# A nanobody against a Moraxella barrel protein

The surface we are looking at is a set of β-strands, rich in glycine and alanine, with a few aromatic and charged side chains and a neighbouring loop. It belongs to a Moraxella protein containing a transferrin-binding protein B C-lobe/N-lobe β-barrel domain, and a nanobody covers it.

Here is the target: MPTTGTATYKGFATHVANGAISMPDANFTVDYGNKTVAGTIKAASGEVALAGTISGSQFSGSKNGVSTNGYFYGNNAAELGGTYKNTAGSVSGAYGAKK

And the starting nanobody: QVQLQESGGGLVQPGGSLRLSCAASGLTEGISFMSWYRQAPGKERELVATTILGIHVTQYADSVKGRFTISRDNAKNTVSLQMNSLKPEDTAVYYCNLLDWEDITLFYYWGQGTQVTVSS

The two are predicted to dock like this:
Amino acid sequence: MPTTGTATYKGFATHVANGAISMPDANFTVDYGNKTVAGTIKAASGEVALAGTISGSQFSGSKNGVSTNGYFYGNNAAELGGTYKNTAGSVSGAYGAKK
Amino acid sequence: QVQLQESGGGLVQPGGSLRLSCAASGLTEGISFMSWYRQAPGKERELVATTILGIHVTQYADSVKGRFTISRDNAKNTVSLQMNSLKPEDTAVYYCNLLDWEDITLFYYWGQGTQVTVSS
């Protein structure tokens, strides 16, 4: 795991909302020094913002009622992936992104 | 290059089960999305189930949730769709799809499809 600097990751999510599944863009900004992950799922039904705190190779957190849990993968945290859901379970998904 | 081949389709009565398989070759390491889509006559192709290779996370369309299960056998490079409690509405050609990408370049790979017919 890198310990300084920032990176962006680009990828996709499998997004489930209103009984429909879609595959929107998912973009992430990671600050390794401050141990933060910020993500955006660009779903047509509305953007979903994700936030997490890094611990080891894992991250987790919640923002605007949406919780997420994920991991970094590969050499030098080349990739990340995880899941998200809102409290009601009406919006949920999974994502994968590459630096 | 990546090649995908579906199998396991057929005719089944309502309430029955089928297991579809997608044999994949040419896969690279890392995160990518393997999905099952279906297309009924006169309808657009729709996403049914997906798994994210490399992290083993799955998601389903609500219409199949609880009835369909997507899984991967890494040793055989196959992704399977177990379909239980089948309904006439599930009648369609089912396609295996791989989405991979590098930077801004997208790579979509499709199989040829396998017919599933649910009829009494």

Numbering runs sequentially along each chain, not by an antibody scheme. Every structure and every change in binding you will meet is a prediction, not a measurement.

At the start, the binder's Phe33 in CDR1 lies against target Phe12, Ala13, Thr14, Met23 and Gly96. CDR2 spans target residues including Tyr73, Ala94 and Tyr95, while CDR3 meets Phe12 and Lys98. Each trial alters the best design so far.

## Trial 1: I31R, D100P, D103E, L106N

With these four changes, predicted affinity is far lower. In CDR1, Arg31 forms a salt bridge with target Glu79 but lacks Ile31's backbone hydrogen bonds to Glu79 and Lys98. In CDR3, Pro100 gives up the salt bridge to Lys98, Glu103 grazes Phe12, and Asn106 adds a hydrogen bond to the Met23 backbone. The pose shifts, and the new polar contacts apparently cannot repay the losses.

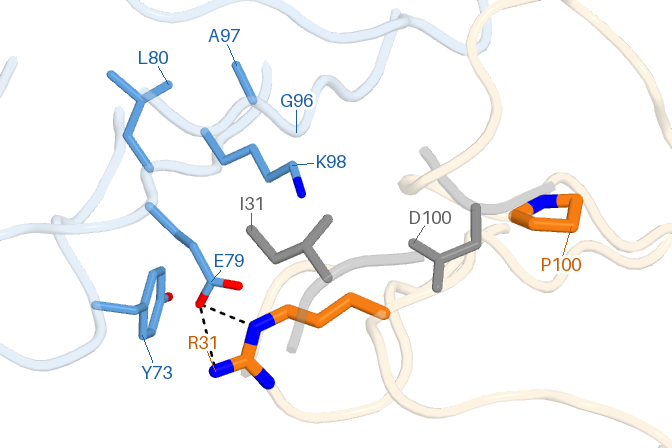
I31R and D100P near target Glu79 and Lys98, with old side chains gray, new ones orange and target residues blue. Dashes in these pictures mark polar contacts in a single prediction; only those that persist from model to model count as bonds in the text.

## Trial 2: G30P, F33L, D100M

This variant is expected to be a much weaker binder, and it adopts a different pose. Leu33 leaves the phenylalanine's site and only brushes target Gly82 and Tyr95. Met100 cannot make the salt bridge to Lys98, and Pro30 has no steady contact. We cannot separate their effects.

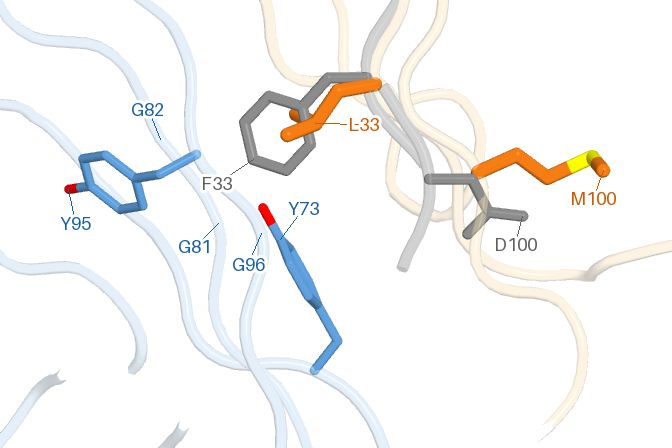
F33L and D100M with target Tyr73, Gly82 and Tyr95, the old binder laid onto the new pose.

## Trial 3: G54K, L99H, I104G, Y108D

Computed binding goes up, and we carry all four changes forward. In CDR2, Gly54 hardly reached target Tyr73; Lys54 lies against that ring and pairs its charge with Glu79. In CDR3, His99 keeps the leucine's contact with Phe12 and adds Met23, while Gly104 and Asp108 make no steady contact. Elsewhere, binder Thr50 reaches Ile21. The lysine is an attractive explanation, but it is not isolated.

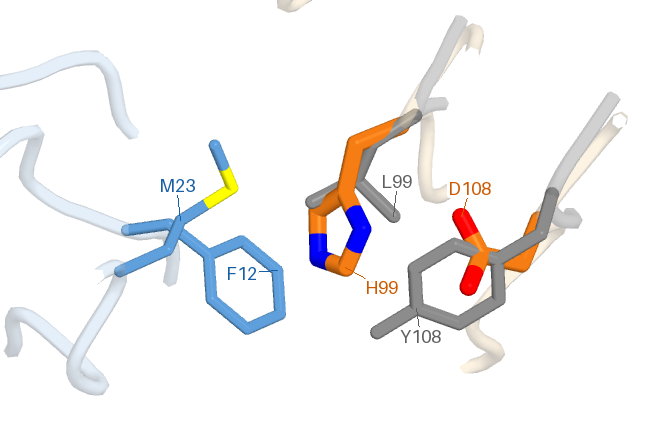
L99H and Y108D, with target Phe12 and Met23.

## Trial 4: I55F

This single CDR2 change sends computed binding sharply down. Ile55 rested on target Tyr73; Phe55 touches both Tyr73 and Gly81, but the binder's Lys54 loses its hold on Tyr73. The bulkier ring may crowd its neighbour, so touching more of the target need not mean fitting it better.

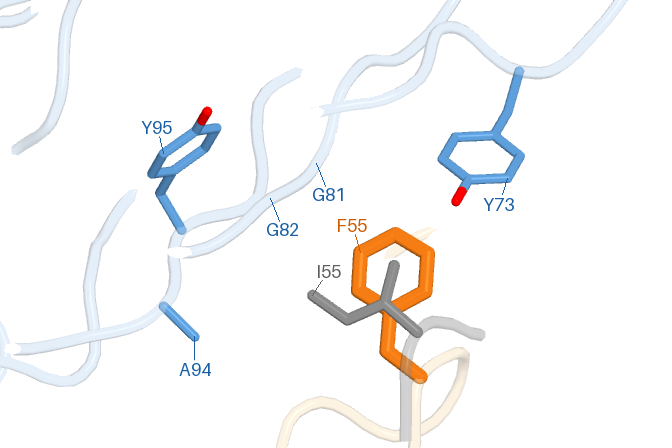
I55F beside target Tyr73 and Gly81.

## Trial 5: K54R, H99N, D108E

Here predicted affinity is lower. Arg54 preserves the lysine's contacts with target Tyr73 and Glu79, and Glu108 stays off the interface. Asn99 keeps Met23 but lets go of Phe12, perhaps because a small polar side chain covers an aromatic ring poorly.

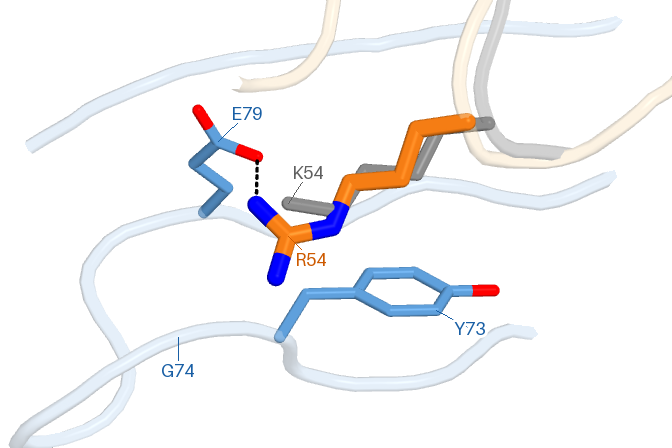
K54R next to target Tyr73 and Glu79.

## Trial 6: F33K

The lysine variant is expected to bind far more weakly, and no reliable pose emerges. Phe33 covered target Phe12, Ala13, Thr14 and Met23. That patch is largely nonpolar, and burying a charge there is probably costly.

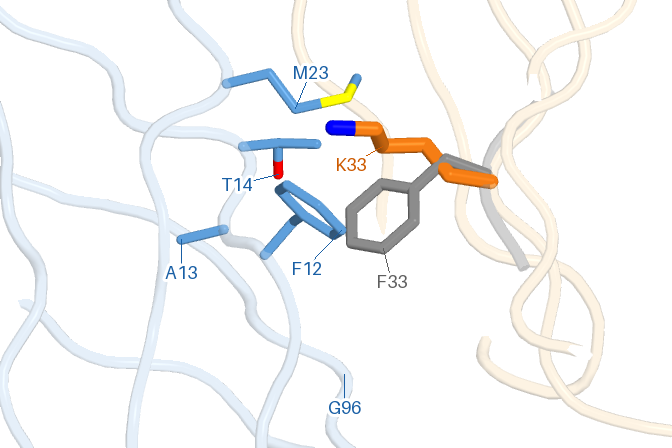
F33K near target Phe12, Thr14 and Met23, the variant laid onto the earlier design's pose.

## Trial 7: K54R, H99E, D100T

Computed binding falls a long way. Arg54 and Glu99 retain their predecessors' contacts, although Glu99 brings a charge to nonpolar target Phe12 and Met23. Thr100 loses the salt bridge to Lys98, and binder Ile31 loses its backbone hydrogen bond to that same lysine. A loosened grip on Lys98 is one plausible cause.

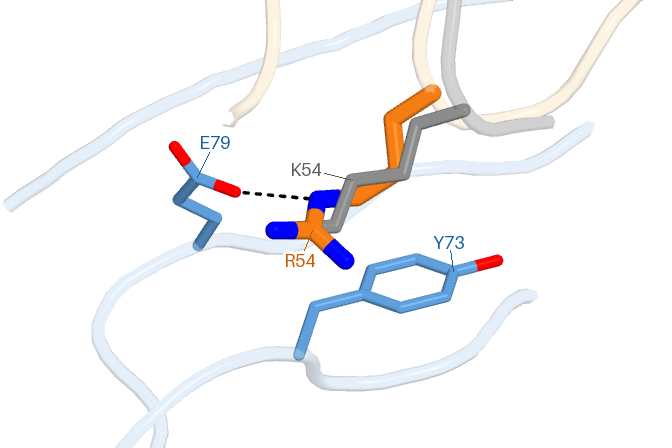
K54R with target Tyr73 and Glu79.

## Trial 8: I31Y, S35T, D100Y

Predicted affinity is much lower for this combination. Thr35 in CDR1 now rests on target Met23, which serine only grazed. But Tyr31 lacks the backbone hydrogen bond to Lys98, and Tyr100 has no steady contact in place of the salt bridge. Again, the target's lysine loses partners.

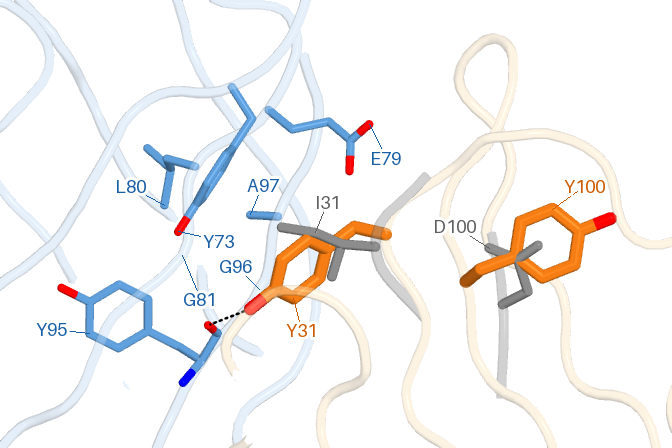
I31Y and D100Y, with target Tyr73, Glu79 and Gly96.

## Trial 9: G30I, I52F, W101Y

We get what is expected to be a weaker binder. Trp101 lay across target Gly11, Phe12, Gly96 and Lys98, with hydrogen bonds to Lys10 and Lys98. Tyr101 touches Lys10, Gly11 and Phe12 without those bonds, suggesting that the smaller ring cannot span the site. Phe52 trades Thr14 and Ala94 for Gly96. Ile30 makes no steady contact, and its neighbour Ile31 comes away from Glu79.

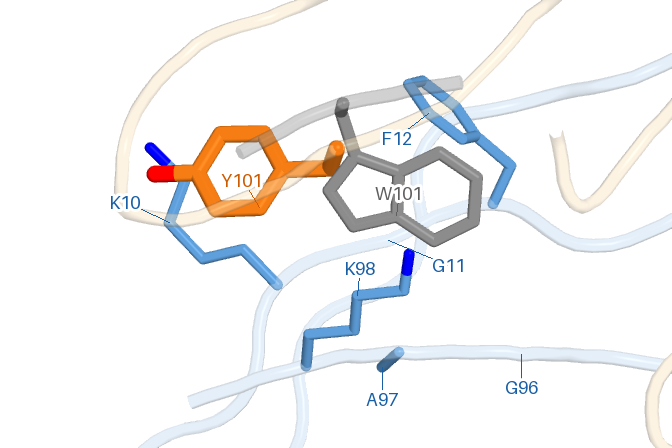
W101Y among target Lys10, Gly11, Phe12 and Lys98.

## Trial 10: I31F, S35G, T50L

Computed binding drops steeply. Phe31 settles on target Leu80, Gly81 and Gly96, without the isoleucine's backbone hydrogen bonds to Glu79 and Lys98. Leu50 in CDR2 swaps Ile21 for Met23, and Gly35 has no steady contact. A larger residue at position 31 may pull the binder's backbone out of place.

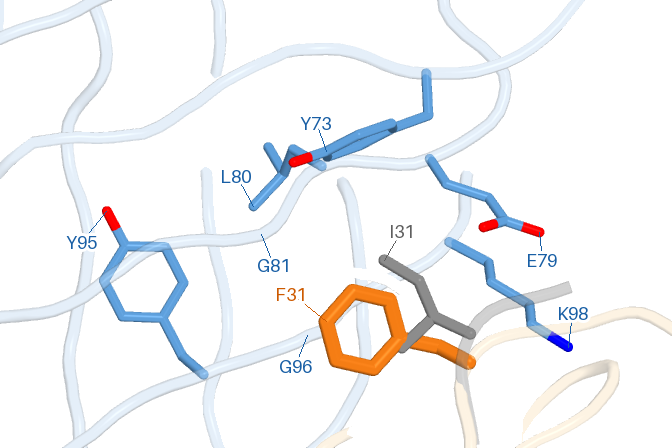
I31F near target Glu79, Leu80, Gly81 and Gly96.

## Trial 11: S32N

Predicted affinity is essentially unchanged, so we keep Ser32. Neither serine nor asparagine at this CDR1 position touches the target steadily, which probably explains the tolerance.

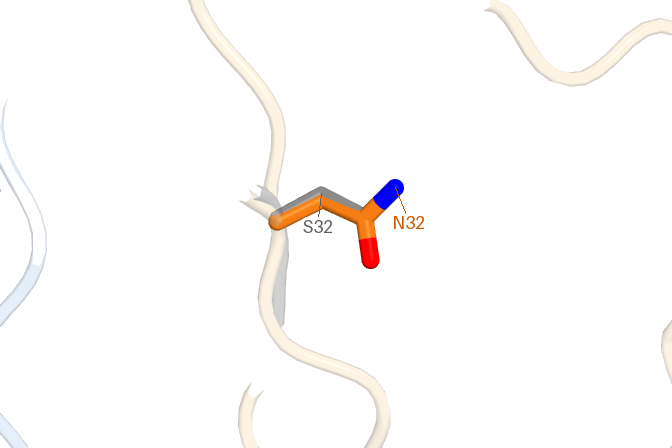
S32N, with no target residue close enough to be drawn.

## Trial 12: H99L

Restoring the leucine leaves computed binding about the same, and His99 stays. Leu99 holds target Phe12 while giving up Met23, and binder Thr50 loses Ile21. Those contacts seem dispensable, so the histidine is unlikely to explain the gain in trial 3.

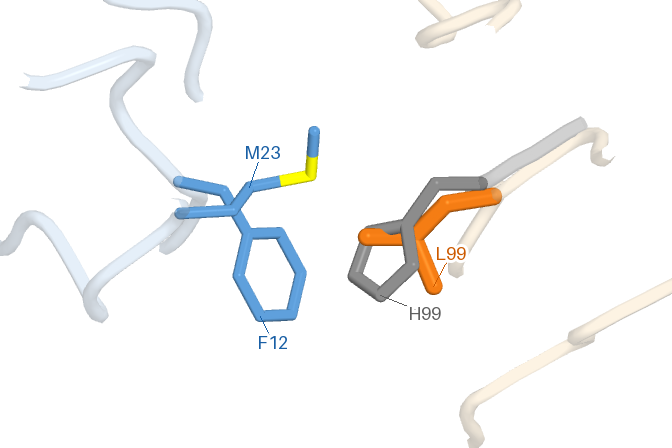
H99L with target Phe12 and Met23.

## Trial 13: F33Y, I52F, D100E

Together these give a far lower predicted affinity and no dependable pose. Tyr33 would bring a hydroxyl to the patch around target Phe12, Phe52 would add bulk over Ala94 and Tyr95, and Glu100 would lengthen the partner of Lys98. Each looks conservative, and we cannot tell which is responsible.

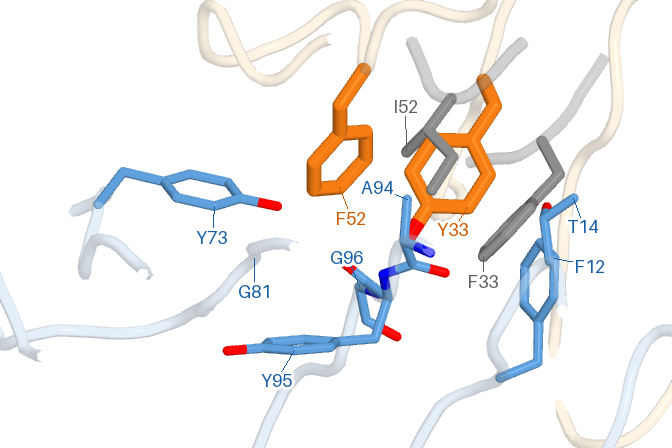
F33Y and I52F, with target Phe12, Thr14, Ala94 and Tyr95.

## Trial 14: K54G, D103G, D108E

Computed binding goes down. Returning to Gly54 removes the salt bridge with target Glu79 and most of the contact with Tyr73. Binder Trp101 also loses its backbone hydrogen bond to Lys98. Positions 103 and 108 have no steady contact before or after, so this supports a role for Lys54 without proving it.

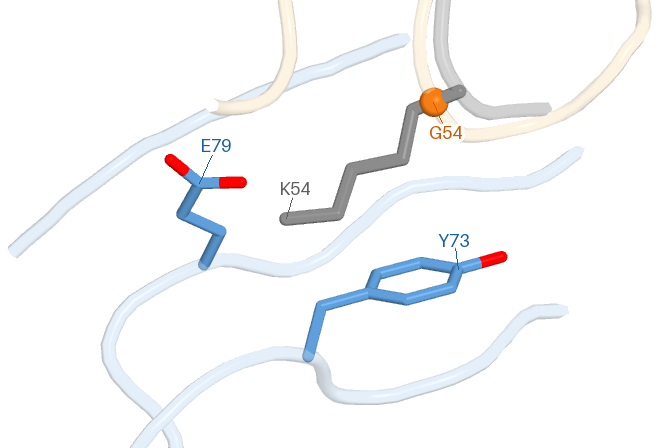
K54G beside target Tyr73 and Glu79.

## Trial 15: I31F, I52T, L106Q

This design is expected to be a weaker binder. Phe31 again lacks the backbone hydrogen bonds to target Glu79 and Lys98. Thr52 only skims Ala94, where isoleucine covered Thr14, Ala94 and Tyr95. Gln106 stays on Phe12 and adds a hydrogen bond to Asp25, which seemingly does not compensate.

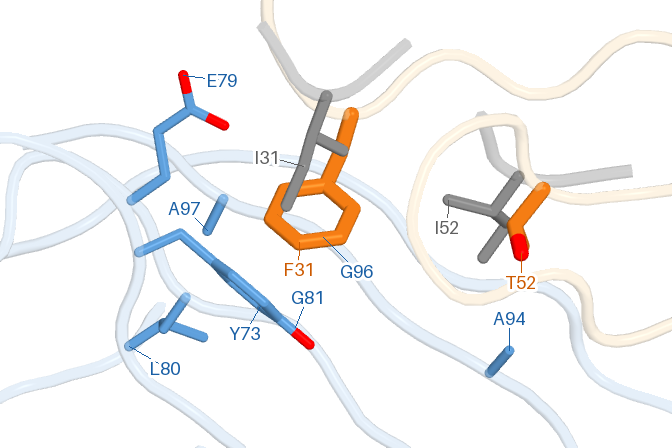
I31F and I52T, with target Glu79, Gly81, Ala94 and Gly96.

## Trial 16: E29D, S35N, T105I

Predicted affinity is higher, and all three changes join the best design so far. Positions 29 and 105 make no steady target contact before or after, and Asn35 grazes Met23 just as serine did. The binder's framework residue Leu47 now reaches Met23, but the contacts do not really explain the gain.

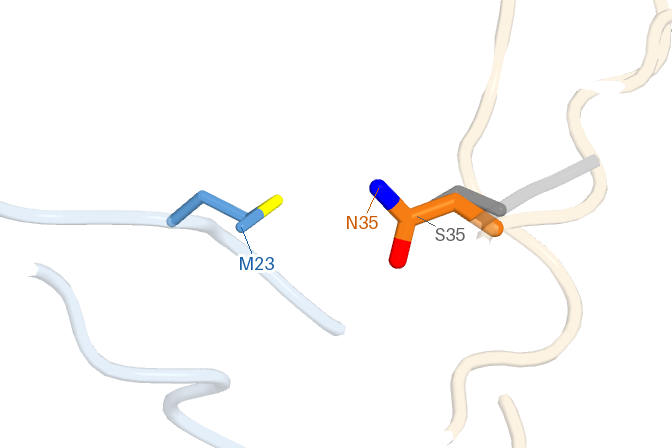
S35N near target Met23.

## Trial 17: L106V

With valine, we have what is expected to be a stronger binder, and we keep it. Both side chains rest on target Phe12, so the contacts offer no explanation. Perhaps the shorter, β-branched residue fits more snugly or steadies CDR3.

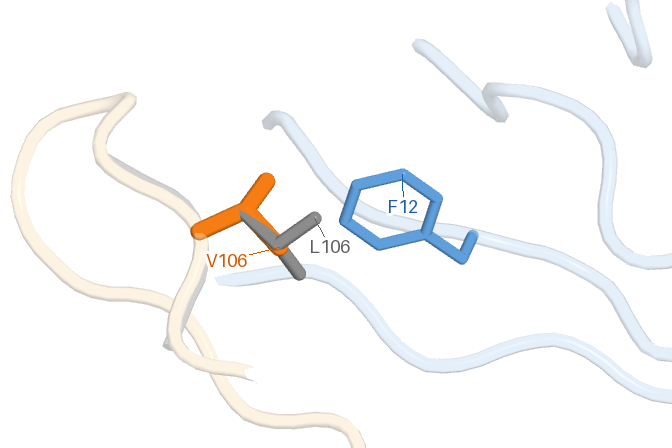
L106V against target Phe12.

## Trial 18: I31T, Q59G, H99F, W101Y

Computed binding goes down heavily, with no trustworthy pose. The changes replace binder Ile31 and Trp101, both hydrogen-bonded to target Lys98, remove the side chain that met Val16, and put a larger ring beside Phe12 and Met23. Disturbing so much at once may be the problem.

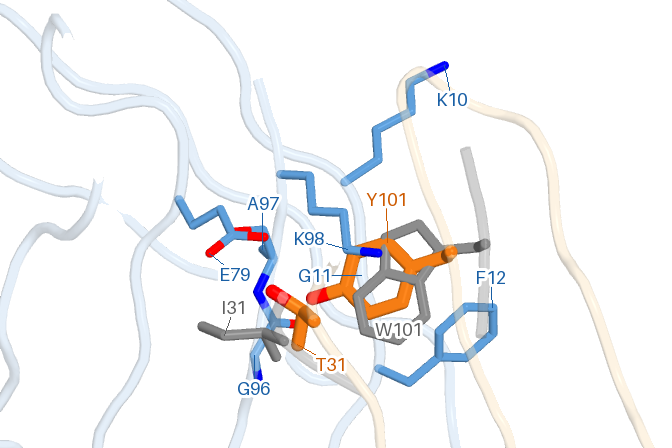
W101Y and I31T near target Phe12, Glu79 and Lys98, the variant laid onto the earlier design's pose.

## Trial 19: F33L

On its own, this change lowers predicted affinity. Leu33 still touches target Phe12, Thr14 and Met23 but loses Ala13, and binder Asp62 loses its backbone hydrogen bond to Gly19. Leucine fares less badly than lysine did, suggesting that nonpolar character matters and a flat ring fills the site better.

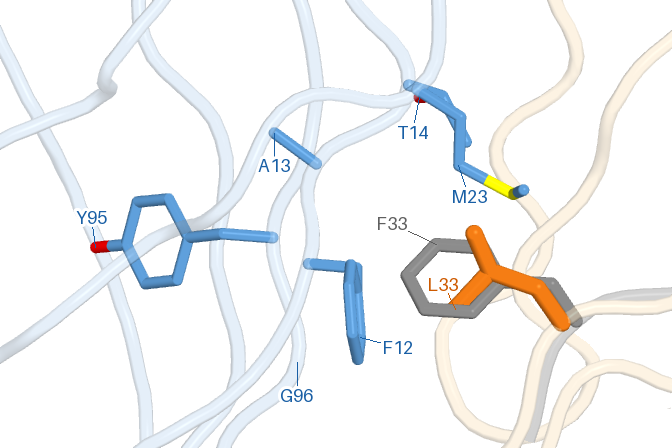
F33L over target Phe12, Ala13, Thr14 and Met23.

## What this target wants

The best design overall comes from trial 17 and carries E29D, S35N, G54K, L99H, I104G, T105I, L106V and Y108D. Its predicted affinity is far higher than at the start, and its interface is modelled with confidence.

Its sequence is: QVQLQESGGGLVQPGGSLRLSCAASGLTDGISFMNWYRQAPGKERELVATTILKIHVTQYADSVKGRFTISRDNAKNTVSLQMNSLKPEDTAVYYCNLHDWEDGIVFDYWGQGTQVTVSS

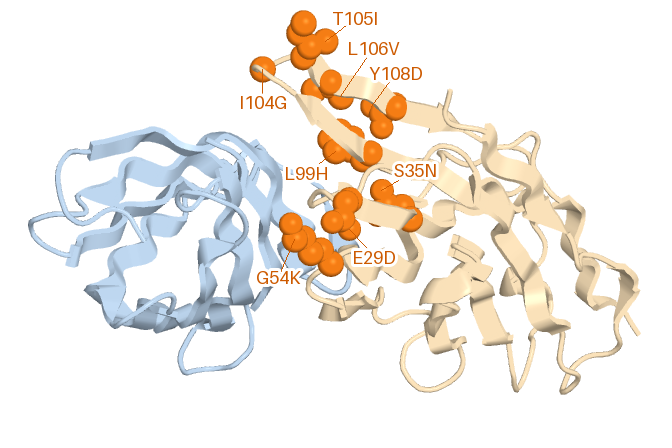
The whole final complex, target pale blue and binder pale orange, with side chains that differ from the start as orange spheres.

Around target Phe12 and Met23, the predictions favor phenylalanine at binder position 33, valine over leucine at 106, and either histidine or leucine at 99. Around target Lys98, they favor Ile31 with its backbone hydrogen bonds, Asp100 with its salt bridge, and the broad ring of Trp101. Every variant replacing one of those three has lower predicted affinity, though always alongside other changes.

In CDR2, they favor mid-sized aliphatic side chains, Ile52 over target Ala94 and Tyr95 and Ile55 on Tyr73, with Lys54 reaching Glu79. They argue against a charge at position 33, a bulky ring at 55, and trading the contacts with Lys98 for new ones elsewhere.